Student: How does an antibody grip a site where exposed backbone and small hydrophobic side chains lie among polar and charged ones? The target is a dynein light chain from Plagiorchiida, possibly just one domain of it.

Target sequence: MPAPVLQKTDMSQDLTKEATKRIQELMDQLKDPQRVGLQLKQEFDKVHGRAWHCVVGRDFHSFISYEKGTFLDVACGDYNFILFKSGSA

Starting antibody Fv: VH: QVQLQESGPGLVKPSETLSVTCTVSGGSINSIDYYWGWIRQPPGKGLEWIGSIIVGVIEYYNPSLKSRVTISVDTSKNQFSLKLSSVTAADTAVYYCARLDKSLFSPDGPNGKKSLYHWGQGTLVTVSS VL: DIQMTQSPSTLSASVGDSVTITCRASQSISSRLAWYQQKPGKAPKLLIYKASNLDSGVPSRFSGSGSGTEFTLTISSLQPDDFATYYCQQLYSGLFTFGQGTKLEIK

Structure prediction before any mutation:
């Protein structure tokens, strides 16, 4: 798989490193972006508390309200992974 | 305004370790917003990407050099350094450091940012007996 | 990993000419390509990012196009200042490889 490229984030360096490394590992292992996105969200819910969301796809725009410090946008090949935690209103 | 300045040994003997340091002023290297890279250019030849980092996040290296190269960071001096081991004459080059703004990759584009890619001036390192 | 091949290696042209430089990727890189200009003894300067977007302050006679595996840099109405070496770089994989360069010489 192509090496992931960080496109945008407001996460801490440690959290960004964790998420980016995990996307790379899961993409290398599963090779299925749909399965990667699901597993990434589930792992983050378990480790970092609920509720995380992962959007994965090609050629999309997103406009998301998220909890401060939880947004990540990583490209791995043609797929963009958006990871974030829901904000409260 | 950010400025990047390479400093290196000028001359390195074969089989030794080449070390070049990039000193950054006008901005912190300890930031999620930037890739910090090393590029080299043998005299009269093209550019070769060596490696790049996001401090504390990502370290990527050219596969052809990966066994011999590391990039290290000293945040207290606002510096990052290239070390290349077991050098030969083929490693003679001008070594550049560079900063890439993450907005180059963002779907939103640069959003008014102007300094998307900065290069140092380069420093020649010659490998000779 | 991703190999970038430029053509031609050397190109001769006159002031006022229009020229096209091609960059080919060994696999699709979408539109994630940058173009650089380098003059002798100087560091490269970014011209174009994401295949077609001009960097701030770059003259409009420079233009980029392409996606996938084939990319072009076009310089219309060449000026004396445009005689330089041009490089493409892929930004699709984090292993940011360069093309080998195209030297644009005055005829």
């Amino acid at each position: 798989m192509p090496a992931p490229v960080l496109q945008k984030t407001d996460m801490s360096q440690d959290l960004t490193k964790e998420a980016t490394k995990r996307i790379q590992e899961l993409m290398d292992q599963l090779k299925d972006p749909q399965r990667v996105g699901l597993q990434l969200k589930q792992e983050f819910d378990k480790v970092h508390g609920r509720a995380w969301h992962c959007v994965v796809g090609r050629d999309f725009h997103s406009f998301i309200s998220y909890e401060k410090g939880t947004f990540l946008d990583v490209a791995c090949g043609d797929y963009n992974f958006i990871l974030f935690k829901s904000g409260s209103a | 305004q950010v400025q990047l300045q390479e400093s290196g040994p000028g001359l390195v003997k074969p089989s030794e370790t080449l070390s070049v340091t990039c000193t950054v002023s006008g901005g912190s290297i300890n930031s999620i917003d930037y890739y910090w890279g090393w590029i080299r250019q043998p005299p009269g030849k093209g550019l070769e990407w060596i490696g790049s980092i996001i401090v504390g996040v990502i370290e990527y290296y050219n596969p052809s050099l990966k066994s011999r190269v590391t990039i290290s960071v000293d945040t207290s001096k606002n510096q990052f350094s290239l070390k290349l081991s077991s050098v030969t004459a083929a490693d003679t080059a001008v070594y550049y450091c560079a900063r890439l703004d993450k907005s180059l990759f963002s779907p939103d584009g640069p959003n008014g940012k102007k300094s998307l890619y900065h290069w140092g001036q380069g420093t020649l390192v010659t490998v000779s007996s | 990993d991703i190999q970038m091949t430029q053509s031609p290696s050397t190109l001769s042209a006159s002031v006022g000419d229009s020229v096209t430089i091609t960059c080919r990727a060994s696999q699709s890189i979408s539109s994630r390509l940058a173009w650089y200009q380098q003059k002798p003894g100087k560091a490269p300067k970014l011209l174009i990012y994401k295949a077609s977007n001009l960097d701030s302050g770059v003259p409009s006679r420079f233009s980029g196009s392409g996606s996938g595996t084939e990319f072009t840099l076009t310089i219309s109405s060449l000026q004396p200042d445009d005689f330089a070496t041009y490089y493409c770089q892929q930004l699709y994989s984090g292993l940011f490889t360069f093309g080998q360069g195209t030297k644009l010489e005055i005829k």

Tutor: Polar groups need partners when buried, and hydrophobic ones need a close fit. Every structure and binding effect we discuss is computed, not measured. Antibody residues carry HC or LC, for heavy or light chain, and are numbered sequentially along each chain. Unlabelled residues are the target's.

Student: What comes of HC phenylalanine 105 to leucine, serine 106 to arginine and asparagine 111 to proline, together?

Tutor: That design is predicted to bind worse than the start, which remains the current lead. In CDR-H3, HC Leu105 keeps the contact with Val5 and swaps packing on Gln7 for a backbone hydrogen bond. HC Arg106 settles against Gln7, while position 111 has no steady contact either way. Losses include HC Asp108's salt bridge to Lys8, but no single mutation can be blamed.

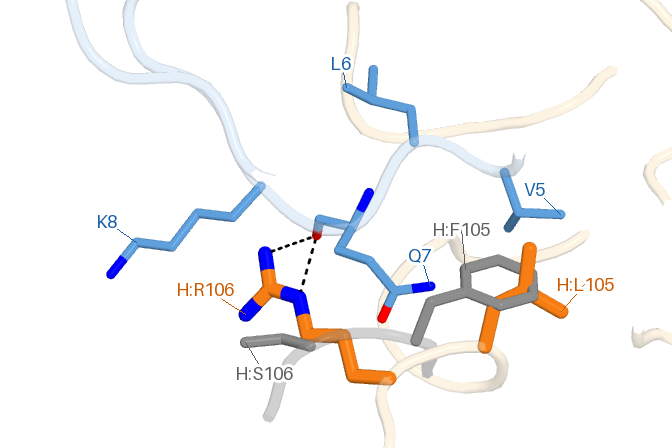
HC phenylalanine 105 to leucine and serine 106 to arginine by Val5, Gln7 and Lys8, with old side chains gray, new ones orange and target residues blue. Each close-up shows one of several predicted models, with close polar atoms joined by dashes; a bond that most other predictions lack is treated as absent in the text.

Student: And HC phenylalanine 105 to aspartate?

Tutor: Predicted affinity is far lower. The ring rested on Val5 and Gln7, whereas the variant cannot be placed with confidence. A carboxylate is probably a poor neighbour for hydrophobic Val5.

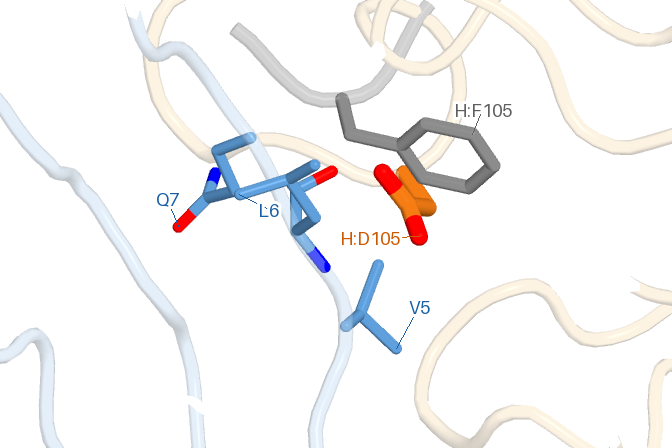
HC phenylalanine 105 to aspartate near Val5 and Gln7, with the variant laid onto the earlier pose.

Student: What about HC lysine 114 to glutamate?

Tutor: Predicted affinity is about the same, so the lysine stays. Neither residue touches the target steadily, which may be why reversing this CDR-H3 charge matters little.

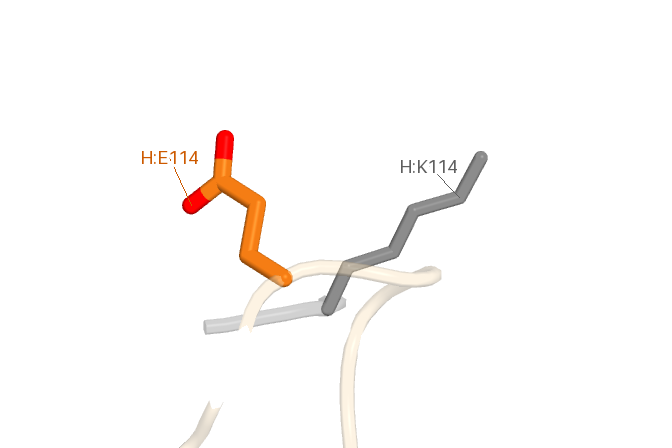
HC lysine 114 to glutamate, with no target residue near enough to draw.

Student: How does LC phenylalanine 96 to tyrosine fare?

Tutor: It is predicted to bind worse. Both rings only graze Val5 from CDR-L3, so the contacts don't explain the cost of the added hydroxyl.

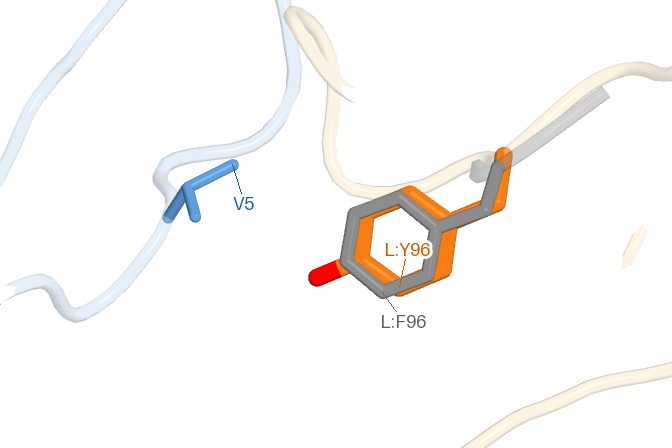
LC phenylalanine 96 to tyrosine beside Val5.

Student: What about combining HC isoleucine 32 to leucine, lysine 102 to methionine and serine 106 to arginine?

Tutor: This design is predicted to bind better and becomes the current lead. In CDR-H1, HC Leu32 keeps Thr9 and Gln13 but releases Leu6 and Thr16. HC Met102 holds Leu6 and Gln7, leaving Lys8. HC Arg106 lies against Gln7 and Lys8, which serine hardly reached. HC Tyr35 gains Val5, although the Lys8 salt bridge goes. An uncharged chain may suit Leu6 better than lysine does, but the three mutations share the credit.

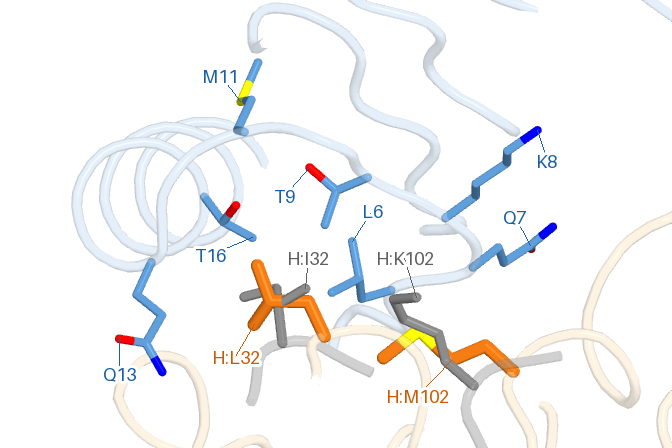
HC isoleucine 32 to leucine and lysine 102 to methionine among Leu6, Gln7, Thr9 and Gln13.

Student: And LC phenylalanine 96 to histidine?

Tutor: Predicted affinity is lower. The faint touch on Val5 fades, HC Tyr35 loses Val5 too, and LC Ser93 lets go of Pro2 and Ala3. Both replacements are more polar than phenylalanine, so a nonpolar ring may help organize this corner.

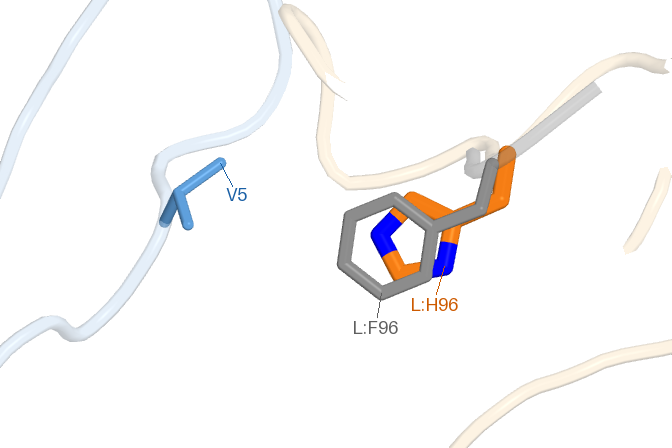
LC phenylalanine 96 to histidine near Val5.

Student: What happens with HC leucine 32 to isoleucine, methionine 102 to asparagine and aspartate 108 to serine?

Tutor: The design is predicted to bind far worse. HC Ile32 still meets Thr9 and Gln13, and position 108 has no steady contact before or after. Short, polar HC Asn102 only brushes Leu6 and Gln7, where methionine packed. That is the likeliest cause, though it isn't isolated.

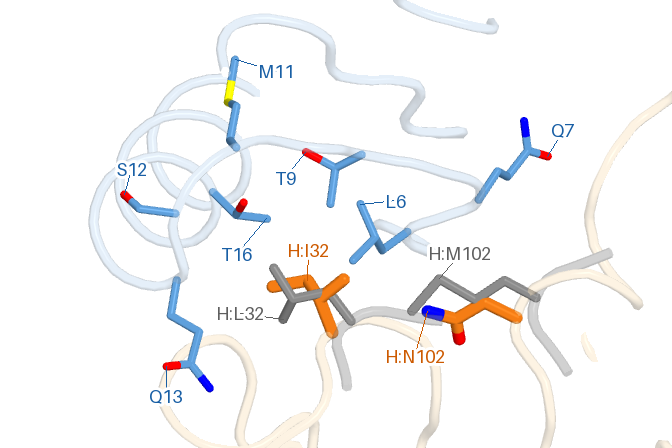
HC leucine 32 to isoleucine and methionine 102 to asparagine near Leu6, Gln7, Thr9 and Gln13.

Student: And HC leucine 32 to threonine, tyrosine 35 to lysine and methionine 102 to tyrosine?

Tutor: Predicted affinity falls far below the current lead's, and the pose shifts. HC Thr32 keeps only Thr9. HC Lys35 retains the hydrogen bond to Leu6's backbone but trades Val5 for Gln7. HC Tyr102 leaves Leu6, reaches Lys8 and hydrogen-bonds to Asp73. HC Asp33 gains a salt bridge to Lys8, yet HC Asn30, Val55 and Val57 all lose Gln13. The new polar contacts apparently cannot make up for loosening the hold on that helix.

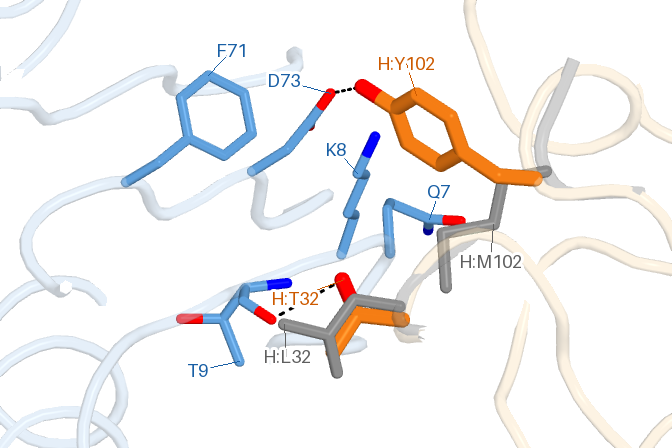
HC methionine 102 to tyrosine and leucine 32 to threonine near Gln7, Lys8, Thr9 and Asp73, with the old binder laid onto the new pose.

Student: What does HC tyrosine 60 to threonine do?

Tutor: It is predicted to bind far worse. This CDR-H2 tyrosine rests on Ala3 and hydrogen-bonds to Pro4's backbone, while threonine makes no lasting contact. It has a hydroxyl too, but presumably lacks the reach.

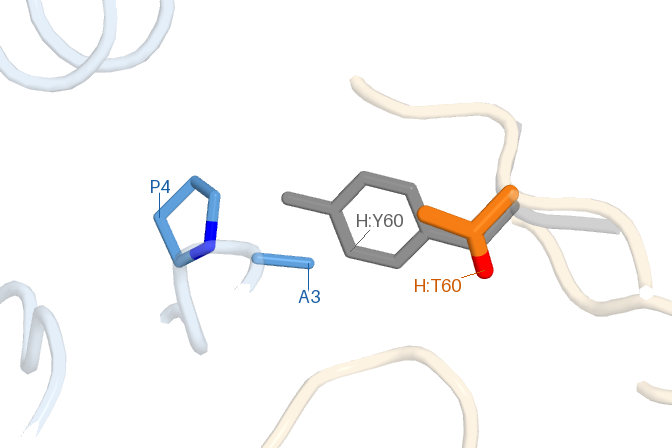
HC tyrosine 60 to threonine beside Ala3 and Pro4.

Student: How about HC isoleucine 54 to valine?

Tutor: Predicted affinity is higher, making this the current lead. Both side chains sit against Leu6 from CDR-H2. Having one carbon fewer might ease the fit, but the contacts show no difference.

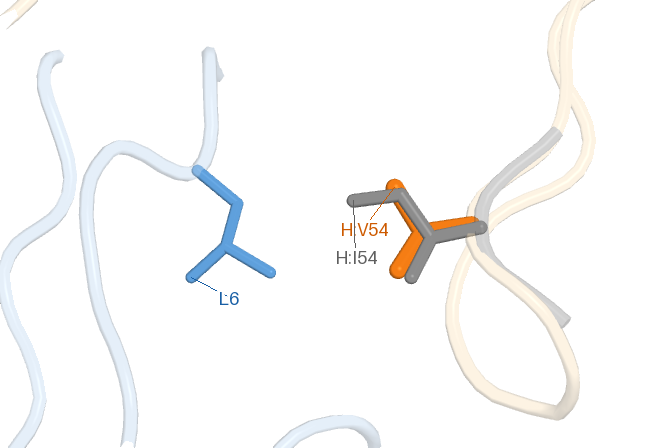
HC isoleucine 54 to valine beside Leu6.

Student: And LC arginine 32 to tyrosine?

Tutor: That one is predicted to bind worse. In the current lead, this CDR-L1 arginine only skims Gln7, Ala75 and Asn80, and tyrosine skims just Gln7 and Asn80. Such faint contacts explain little, though arginine's hydrogen bonds to Gly77 and Asn80 in the starting design suggest a use for its long, flexible chain.

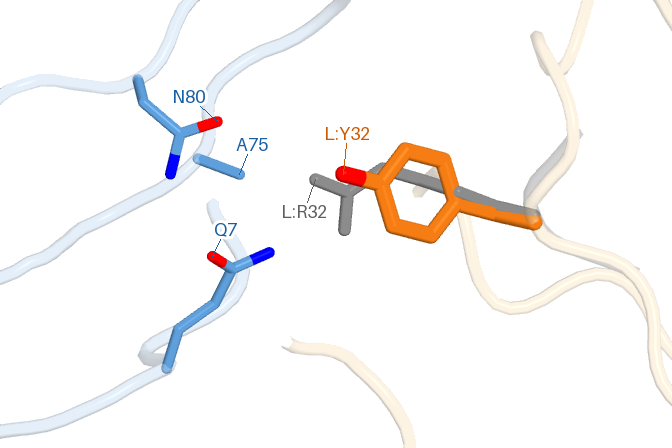
LC arginine 32 to tyrosine near Gln7, Ala75 and Asn80.

Student: What follows from LC tyrosine 92 to glutamate?

Tutor: Predicted affinity is far lower. The CDR-L3 tyrosine lies against Pro2, Gly77 and Asp78, hydrogen-bonding to Asp78 and its backbone. Glutamate gives all that up and puts a negative charge near Asp78, which probably repels it. LC Gly94's backbone bond to Ala3 also disappears.

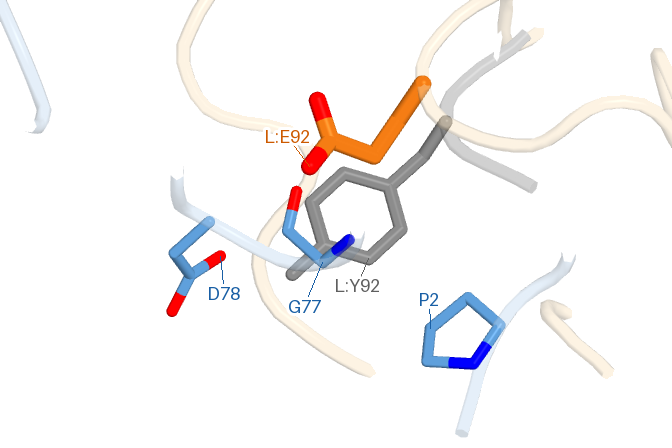
LC tyrosine 92 to glutamate by Pro2, Gly77 and Asp78.

Student: And HC phenylalanine 105 to methionine?

Tutor: Predicted affinity is essentially unchanged, so the current lead stands. Methionine still covers Val5 and exchanges packing on Gln7 for a backbone hydrogen bond. An aromatic ring seems dispensable here.

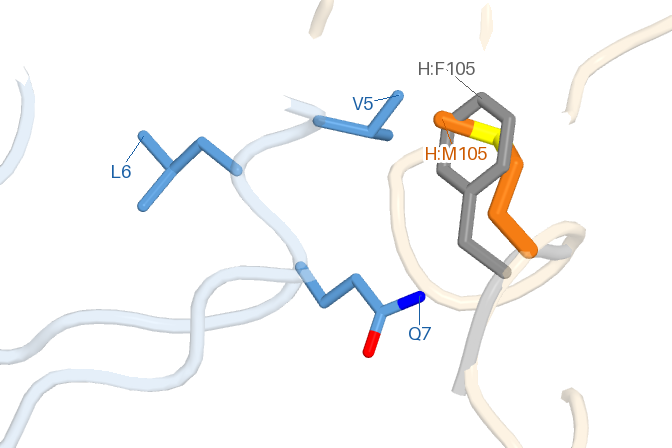
HC phenylalanine 105 to methionine beside Val5 and Gln7.

Student: What about LC serine 93 to aspartate?

Tutor: The design is predicted to bind worse. Aspartate keeps serine's contact with Pro2 but loses the hydrogen bond to Ala3's backbone, and HC Arg106 slips off Lys8. Serine's hydroxyl can donate a hydrogen bond and a carboxylate cannot, which may be the difference.

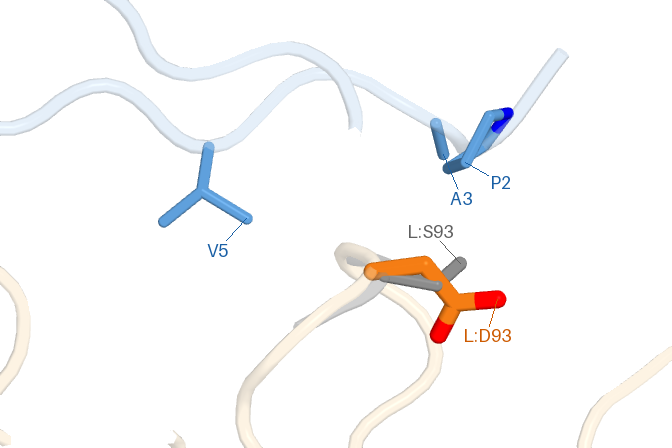
LC serine 93 to aspartate near Pro2 and Ala3.

Student: How does HC phenylalanine 105 to leucine fare on its own?

Tutor: It is predicted to bind better and takes over as the current lead. Leucine keeps Val5 and replaces packing on Gln7 with a backbone hydrogen bond, while LC Phe96 now packs against Val5. Methionine makes that bond without a gain, so leucine's branched shape may be what helps. Its earlier showing came with HC Pro111 and a different background, so a combination can hide a useful mutation.

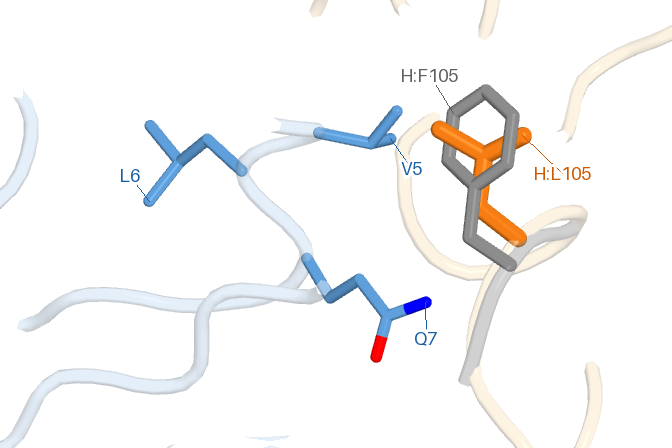
HC phenylalanine 105 to leucine beside Val5 and Gln7.

Student: And LC serine 93 to valine?

Tutor: Predicted affinity is far lower. Valine touches Pro2 and Ala3 but forfeits the hydrogen bond to Ala3's backbone. LC Tyr92 also loses Pro2, and LC Leu95 loses Ala3. Neither replacement keeps serine's bond, and valine's branching may also crowd its neighbours.

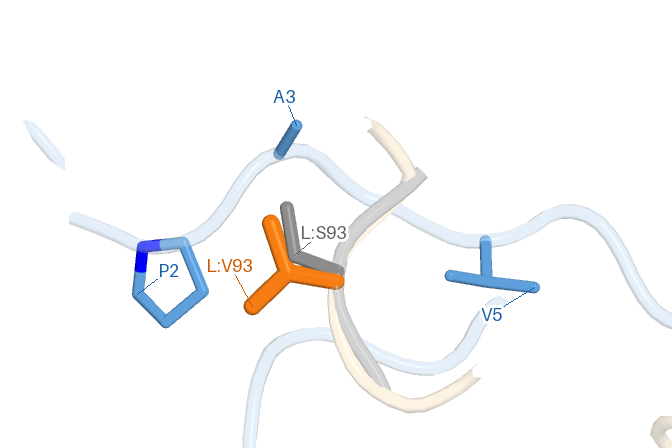
LC serine 93 to valine near Pro2 and Ala3.

Student: Which design comes out best overall?

Tutor: The one carrying HC Leu32, Val54, Met102, Leu105 and Arg106, with the LC unchanged. It is predicted to bind far better than the start, and its interface is modelled with confidence.

Its sequence: VH: QVQLQESGPGLVKPSETLSVTCTVSGGSINSLDYYWGWIRQPPGKGLEWIGSIVVGVIEYYNPSLKSRVTISVDTSKNQFSLKLSSVTAADTAVYYCARLDMSLLRPDGPNGKKSLYHWGQGTLVTVSS VL: DIQMTQSPSTLSASVGDSVTITCRASQSISSRLAWYQQKPGKAPKLLIYKASNLDSGVPSRFSGSGSGTEFTLTISSLQPDDFATYYCQQLYSGLFTFGQGTKLEIK

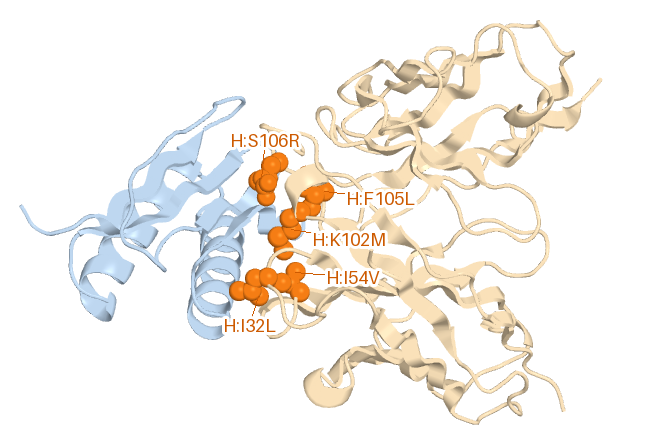
The final complex, with the target pale blue, the binder pale orange and side chains that differ from the start as orange spheres.

Student: So what does this target want from a binder?

Tutor: The predictions favor well-fitted nonpolar side chains along the strand from Val5 to Gln7: leucine at HC 105 and phenylalanine at LC 96 for Val5, valine at HC 54 for Leu6, and, less certainly, methionine at HC 102. They also favor hydrogen bonds to exposed backbone, from HC Tyr60 to Pro4, LC Ser93 to Ala3 and LC Tyr92 to Asp78, with the tyrosines supplying packing as well.

The best design further pairs HC Tyr35 with Leu6's backbone, HC Arg106 with Gln7, and LC Arg32 with Gly77 and Asn80, while HC Asn30, Leu32 and Val57 hold the helix at Gln13. It needs no salt bridge to Lys8.

The predictions argue against acidic residues at HC 105, LC 92 and LC 93, more polar rings at LC 96, a short side chain at HC 60, and trading LC Ser93's hydrogen bond for hydrophobic bulk.